# Fitting a nanobody to holo-[acyl-carrier-protein] synthase

A helical phenylalanine, flanked by isoleucines, lysines and arginines, marks this site on holo-[acyl-carrier-protein] synthase from Alphaproteobacteria. The structures here are computed, and the effects on binding, however believable, are only predictions.

Target: MNIIGTGIDIVDVKRIATILKKKNNFKKRIFSIHEIKQSKNKKKNYHFFAKRFAAKEAFSKALGVGISEGLNFNEIEVFNSSKGKPSIKIRGKSINVVKKVTKKKRIKIFLSLTDESKYAIAMVIIAML

Starting nanobody: QVQLQESGGGLVQAGGSLRLSCAASGRIFDIFYVGWYRQAPGKERELVATILSRSFRFYADSVRGRFTIARDNAKNTVYLQMNSLNPEDTAVYYCNAEVTDPDSDDDPEYWGQGTQVTVSS

In silico complex, binder last:
């Protein structure tokens, strides 16, 4: 197993809340349709969004490209398995960015999320299979 | 106690380029959000470009591909590179930021005074 990158990010939940209140279009630019639908089942969905924002930032760091013209946050989708384990799926045009950086090799993405009153934290490890 | 200072505006011919700067000064811990807005005469202020946290960038459709937002965390400065300018880009450009202020309990939002960009035919 070859680890090709790691990333960690911490996000102030209040800052995410403020930004999402300002503009509805930011939500759709940052989060996938699936993530937005999943959020509607949460009483305090700003923690939900903050964790996913942190995950997208952590993935970008682990991949080693900044958010350039090709990597879109709403295409870095956080989803849960049937047991609730979080994972990342890459969609759309961002697939091509990931394939270019990884030279089309098979990869596995590991995700861990946590939050506490004020903050959300995400850690990502990308491994070459 | 935080101040935002825009610079880099001016008069430019169509097809030209300008680089706007937004420098934050005062007691700052971090800049989480910066947005560049513009307001043309008789129009509402509109969001042009934003950088959120470290990586997220957004551009209005009217400027996508022509404008680039970039951040220099060491200087607490955000730049808006404006290429291929046309007369429709003429407006006052405002910097808006959410910064961490160690003297504040909230994450306050600040606005600059604006810088005029005029694109002639």
């Amino acid at each position: 197993m070859n680890i090709i990158g790691t990333g960690i990010d911490i996000v102030d939940v209040k800052r995410i809340a403020t930004i999402l209140k300002k503009k509805n279009n930011f939500k759709k630019r940052i989060f996938s349709i699936h993530e937005i639908k999943q959020s509607k089942n949460k009483k305090k969905n700003y923690h939900f969004f903050a964790k996913r924002f942190a995950a997208k930032e952590a993935f970008s760091k682990a991949l080693g490209v900044g958010i350039s013209e090709g990597l879109n946050f709403n295409e870095i989708e956080v989803f849960n398995s049937s047991k609730g384990k979080p994972s990342i799926k890459i969609r759309g045009k961002s697939i091509n960015v990931v394939k270019k950086v990884t030279k089309k090799k098979r990869i596995k993405i590991f995700l861990s999320l946590t939050d506490e009153s004020k903050y959300a934290i995400a850690m990502v490890i990308i491994a070459m299979l | 106690q935080v101040q935002l200072q825009e610079s880099g505006g001016g008069l430019v011919q169509a097809g030209g380029s300008l680089r706007l700067s937004c420098a934050a000064s005062g007691r700052i811990f971090d800049i989480f959000y910066v947005g560049w807005y513009r307001q043309a005469p008789g129009k509402e202020r509109e969001l042009v470009a934003t950088i959120l946290s470290r990586s997220f960038r957004f551009y209005a459709d009217s400027v996508r591909g022509r404008f680039t937002i970039a951040r220099d965390n060491a200087k607490n400065t955000v730049y808006l590179q404006m290429n291929s300018l046309n007369p429709e880009d003429t407006a006052v450009y405002y910097c808006n930021a959410e910064v961490t202020d160690p003297d504040s309990d909230d994450d306050p939002e600040y606005w600059g005074q604006g810088t005029q960009v005029t694109v002639s035919s």

Numbering runs sequentially along each chain, without an antibody scheme. Mutations are always in the nanobody, and each candidate is compared with the baseline, the best design so far.

## 1. What does E98→F do in CDR3?

The modelled interaction gets much stronger, and this becomes the baseline. Glutamate only grazes target T18, whereas phenylalanine lies against T18, I19, K22 and K23. Lysine stems are hydrocarbon, so the ring probably finds a greasy surface despite the charges nearby.

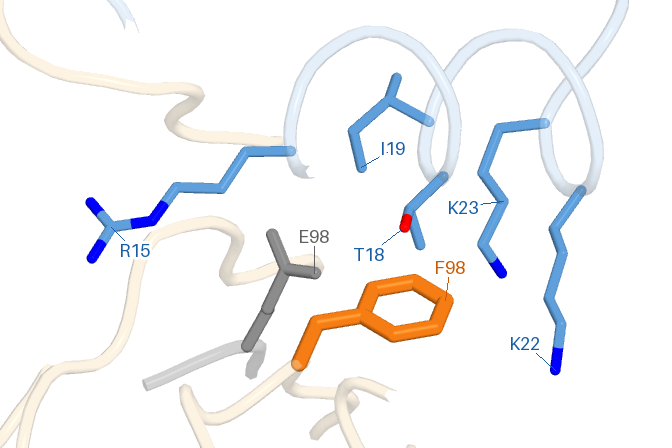
E98→F near target T18, I19, K22 and K23, with the old side chain gray, the new one orange and target residues blue. The close-ups each come from a single predicted structure, whose polar contacts are dashed; the discussion ignores those that don't recur across predictions.

## 2. How do F56→V in CDR2 and F98→P in CDR3 fare?

The pair scores far below the baseline. Valine keeps target F53 and F73 and reaches I67, but gives up F26 and I30. Proline retains only T18. Both shrink a hydrophobic contact, so either could be responsible.

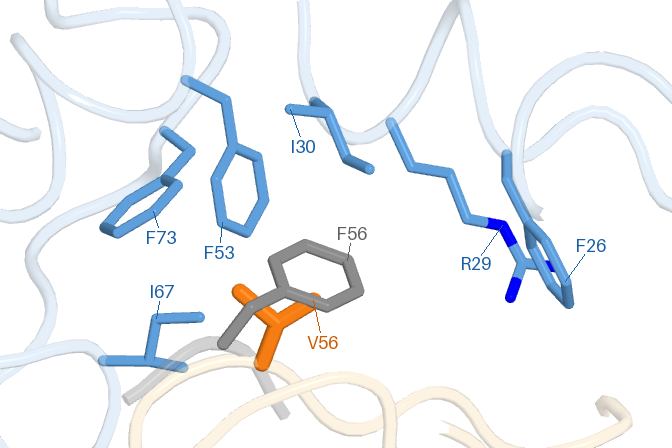
F56→V near target F26, I30, F53, I67 and F73.

## 3. What follows from F58→H in CDR2?

The predicted interaction weakens. Histidine still rests on target R29 and adds F26. Nanobody D61 forms a salt bridge with R29, while nanobody R64 brings a like charge close to it. These mixed changes do not clearly explain the loss.

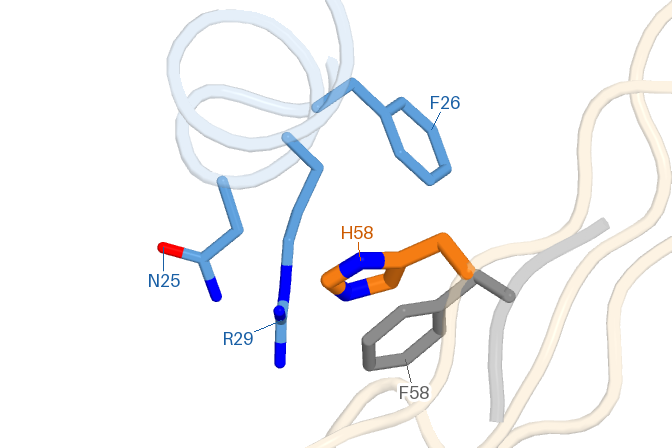
F58→H near target N25, F26 and R29.

## 4. What about Y33→A in CDR1 with F58→Y in CDR2?

This candidate scores below the baseline. Y33 covers target I19, K23 and F26, while alanine makes no lasting contact. Y58 keeps R29 and adds F26. The missing ring at 33 is a plausible cause, though it is not isolated here.

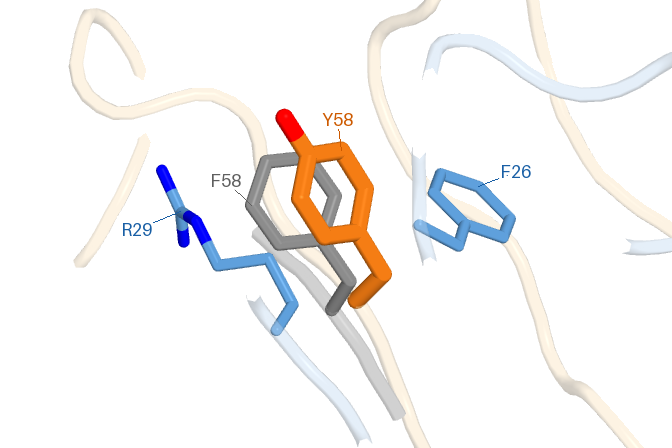
F58→Y near target F26 and R29.

## 5. Where do S53→G and F58→S take CDR2?

The modelled interaction stays about level. Glycine gives up serine's contact with target F53 and its hydrogen bond to E57. S58 hydrogen-bonds to target R29 where the ring lay against it. Neither original side chain seems essential, though the effects might offset each other.

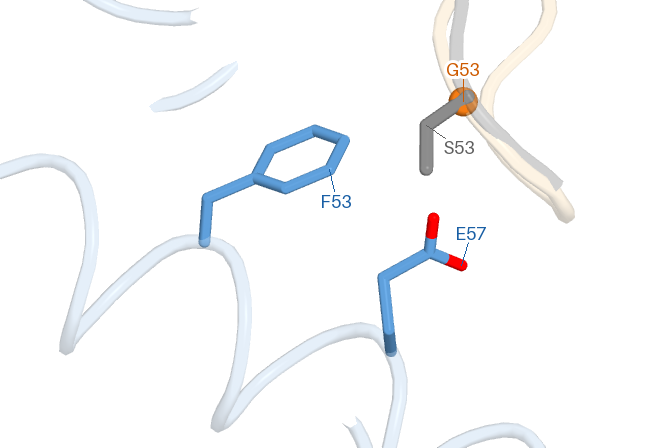
S53→G near target F53 and E57.

## 6. What happens with F32→T in CDR1?

Predicted binding becomes much weaker. Phenylalanine lies against target R15 and I19, but threonine only brushes R15 and T18. Nanobody D30 loses its salt bridge to R15, and F98 leaves I19, suggesting that the ring also steadies its neighbours.

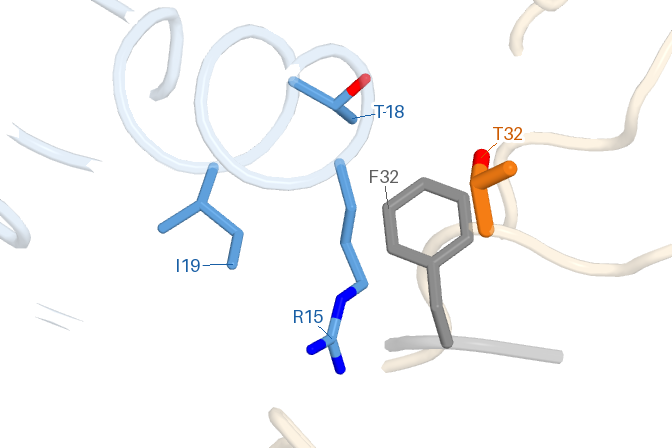
F32→T near target R15, T18 and I19.

## 7. How does CDR1 respond to Y33→P?

The candidate falls far below the baseline. Proline keeps target I19 but loses K23 and F26, and nanobody F32 and F98 both slip off I19. Proline's short reach and constrained backbone may each contribute.

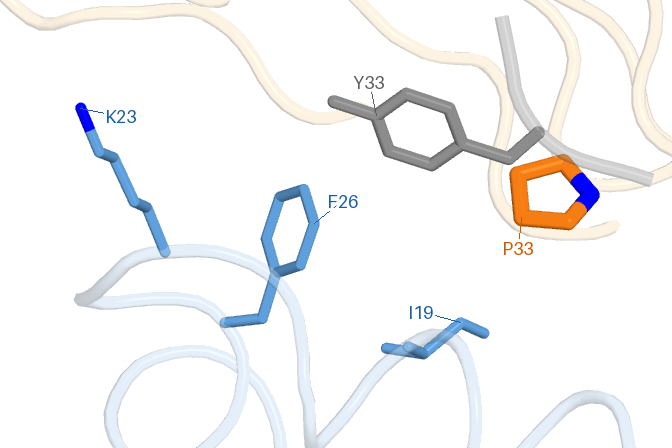
Y33→P near target I19, K23 and F26.

## 8. What comes of F32→G in CDR1 with N96→K in CDR3?

The result scores far below the baseline, and the nanobody cannot be placed reliably. Glycine removes the ring that covers target R15 and I19. Lysine replaces a hydrogen-bond partner of target K23 with a potentially repulsive charge. Either could be to blame.

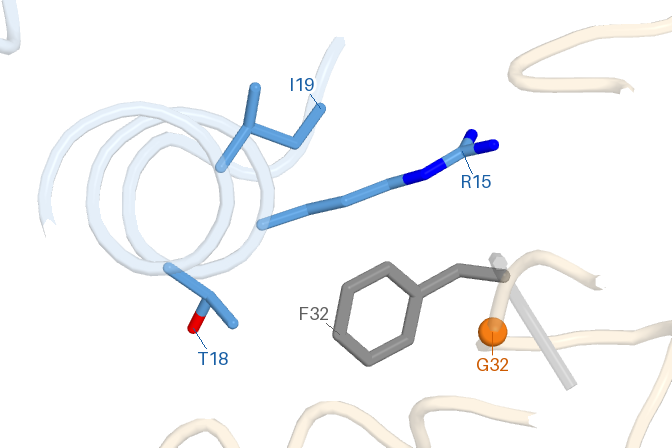
F32→G near target R15, T18 and I19.

## 9. What is the effect of R57→K in CDR2?

Predicted binding hardly moves, and the baseline stays. Arginine skims target I67, and lysine skims I67 and S68. The swap preserves charge at a position that appears peripheral.

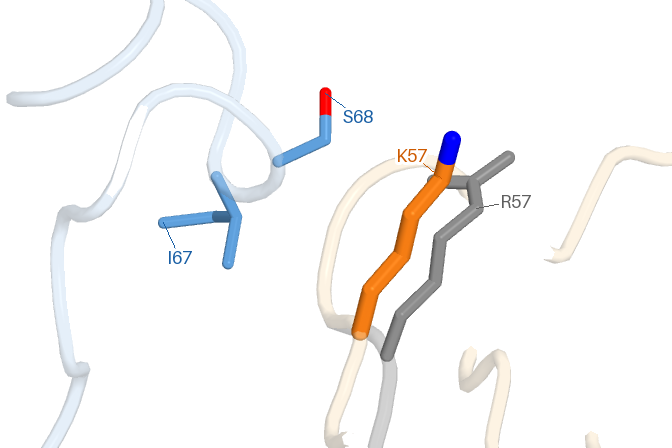
R57→K near target I67 and S68.

## 10. How do F32→Y in CDR1 and R57→H in CDR2 combine?

Together they weaken the modelled interaction. Tyrosine preserves the contacts with target R15 and I19 and adds a hydrogen bond to T18. Histidine, like arginine, only grazes I67. The contacts offer no clear reason for the decline.

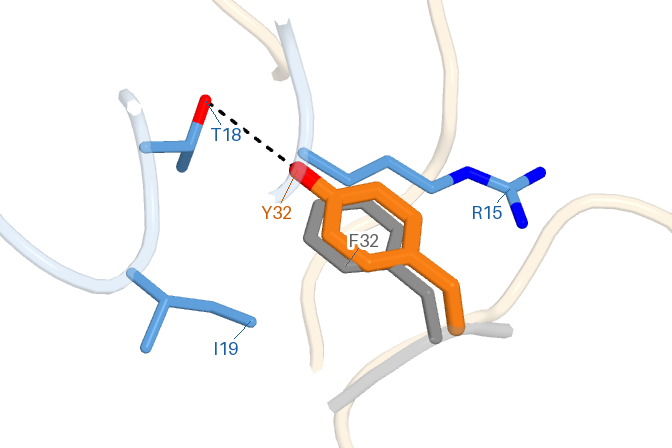
F32→Y near target R15, T18 and I19.

## 11. What does F56→N mean for CDR2?

It scores far below the baseline, with no dependable bound arrangement. F56 sits among target F26, I30, F53 and F73. A small polar amide probably cannot fill this hydrophobic cluster or satisfy its hydrogen bonds there.

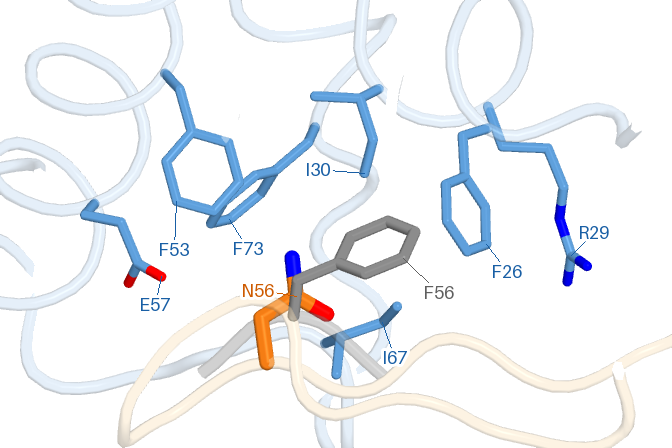
F56→N near target F26, I30, F53 and F73.

## 12. What if F32→L in CDR1 accompanies F58→A in CDR2?

The predicted interaction gets much weaker. Leucine loses target I19 and only brushes D12 and R15, while alanine trades R29 for F26. Hydrophobicity alone may not suffice at 32, though the second mutation clouds that reading.

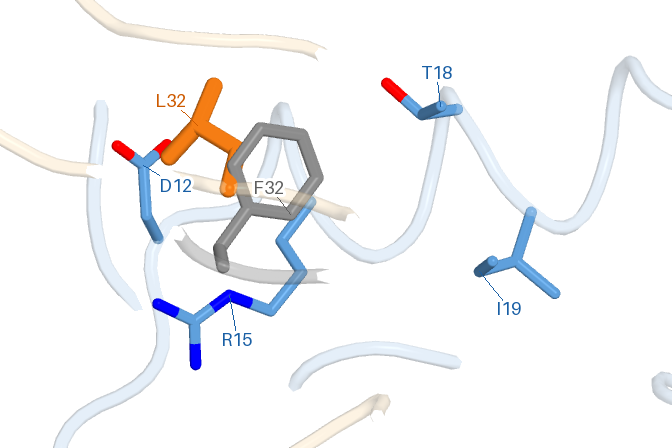
F32→L near target D12, R15, T18 and I19.

## 13. Where does F32→Y in CDR1 lead with D106→E in CDR3?

This candidate scores above the baseline and replaces it, so both mutations carry forward. Y32 keeps target R15 and I19, and neither acid at 106 holds a steady contact. Nanobody D101 gains a backbone hydrogen bond to target K14, but that also appears in candidate 10. The contacts leave the gain unexplained, and neither mutation can take sole credit.

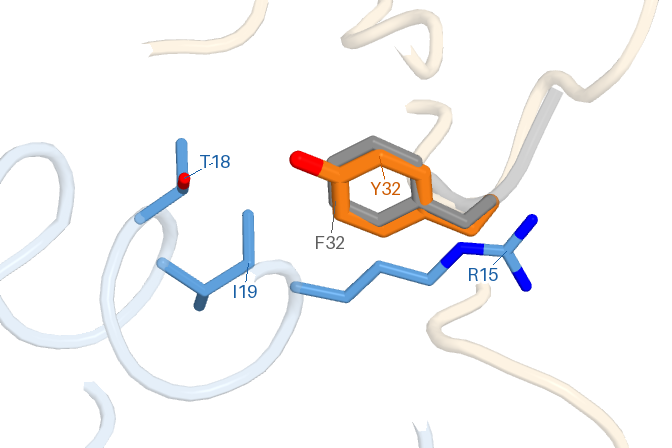
F32→Y near target R15, T18 and I19.

## 14. What do R54→E and F58→E bring to CDR2?

Modelled binding weakens. R54 has a salt bridge to target D9 and a backbone hydrogen bond to E57, although it sits near positive K61. Glutamate loses both bonds and puts negative charge beside E57. That repulsion may outweigh the new salt bridge from E58 to target R29.

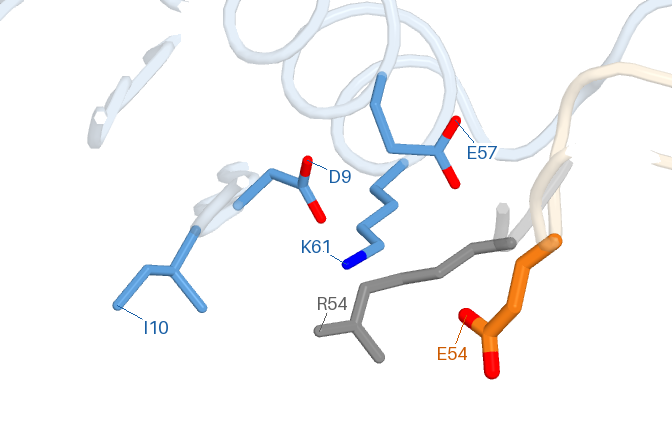
R54→E near target D9, E57 and K61.

## 15. How about Y33→W in CDR1 with P102→F in CDR3?

The pair lands below the baseline. Tryptophan keeps target I19, K23 and F26 and adds I30, while nanobody F56 loses R29. Position 102 only skims target K14 either way. Crowding or an altered loop shape is possible, but the contacts settle neither.

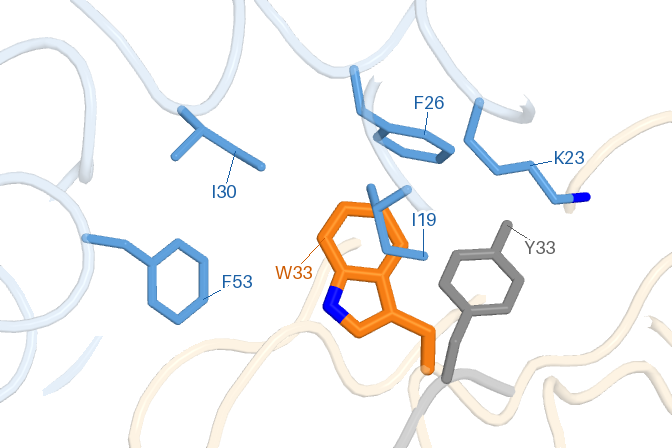
Y33→W near target I19, K23, F26 and I30.

## 16. What does CDR2 make of R54→I?

The modelled interaction is essentially unchanged, so the baseline stands. Isoleucine keeps the backbone hydrogen bond to target E57, shedding both the D9 salt bridge and the repulsion from K61. Those two effects may roughly cancel.

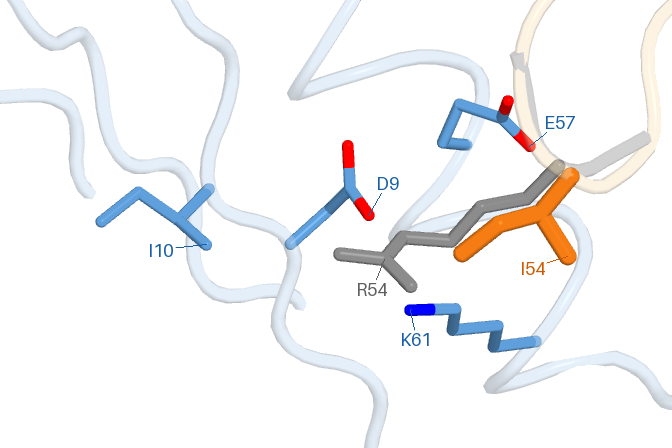
R54→I near target D9, E57 and K61.

## 17. What results from Y32→D in CDR1?

Predicted binding gets far weaker. Aspartate still touches target R15 but loses I19 and approaches negatively charged D12. Nanobody D30 also loses its salt bridge to R15. An acid seems a poor substitute for a ring here, even beside an arginine.

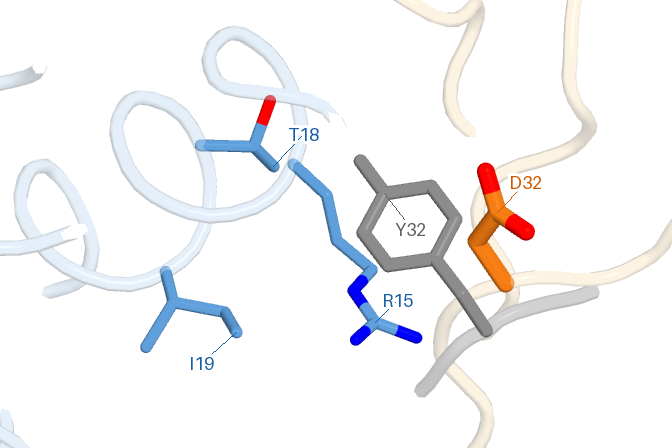
Y32→D near target R15, T18 and I19.

## What does this target want from a binder?

The best design is candidate 13, carrying E98→F, F32→Y and D106→E. It scores far above the start, and its interface is predicted with confidence.

Final nanobody: QVQLQESGGGLVQAGGSLRLSCAASGRIFDIYYVGWYRQAPGKERELVATILSRSFRFYADSVRGRFTIARDNAKNTVYLQMNSLNPEDTAVYYCNAFVTDPDSDEDPEYWGQGTQVTVSS

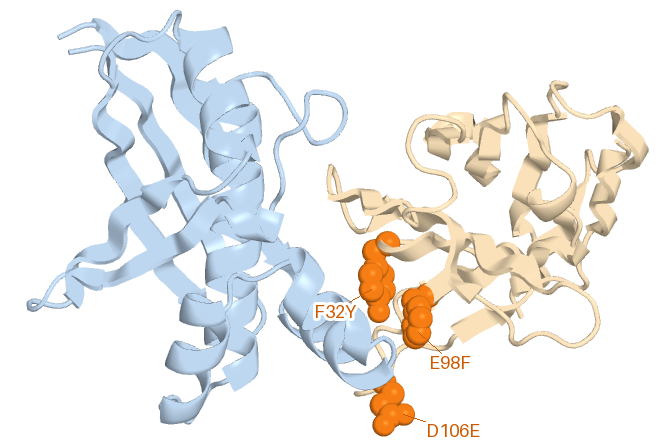
The whole final complex, with the target pale blue, the nanobody pale orange and side chains that differ from the start as orange spheres.

The predictions favor aromatic side chains at four nanobody positions. Phenylalanine at 98 covers target T18, I19, K22 and K23. Phenylalanine or tyrosine at 32 lies against R15 and I19, tyrosine at 33 spans I19, K23 and F26, and phenylalanine at 56 nestles against I30, F53 and F73.

Around these rings, the favored design pairs nanobody D30, D107 and E109 with target R15, K14 and K23, respectively, while its CDR2 backbone hydrogen-bonds to target E57. Some latitude appears in lysine at 57, isoleucine at 54, and glycine at 53 together with serine at 58.

The predictions argue against small or non-aromatic replacements at 32, 33 and 56, against histidine at 58 and, less certainly, against an acid at 54. Extra contacts alone do not ensure stronger modelled binding.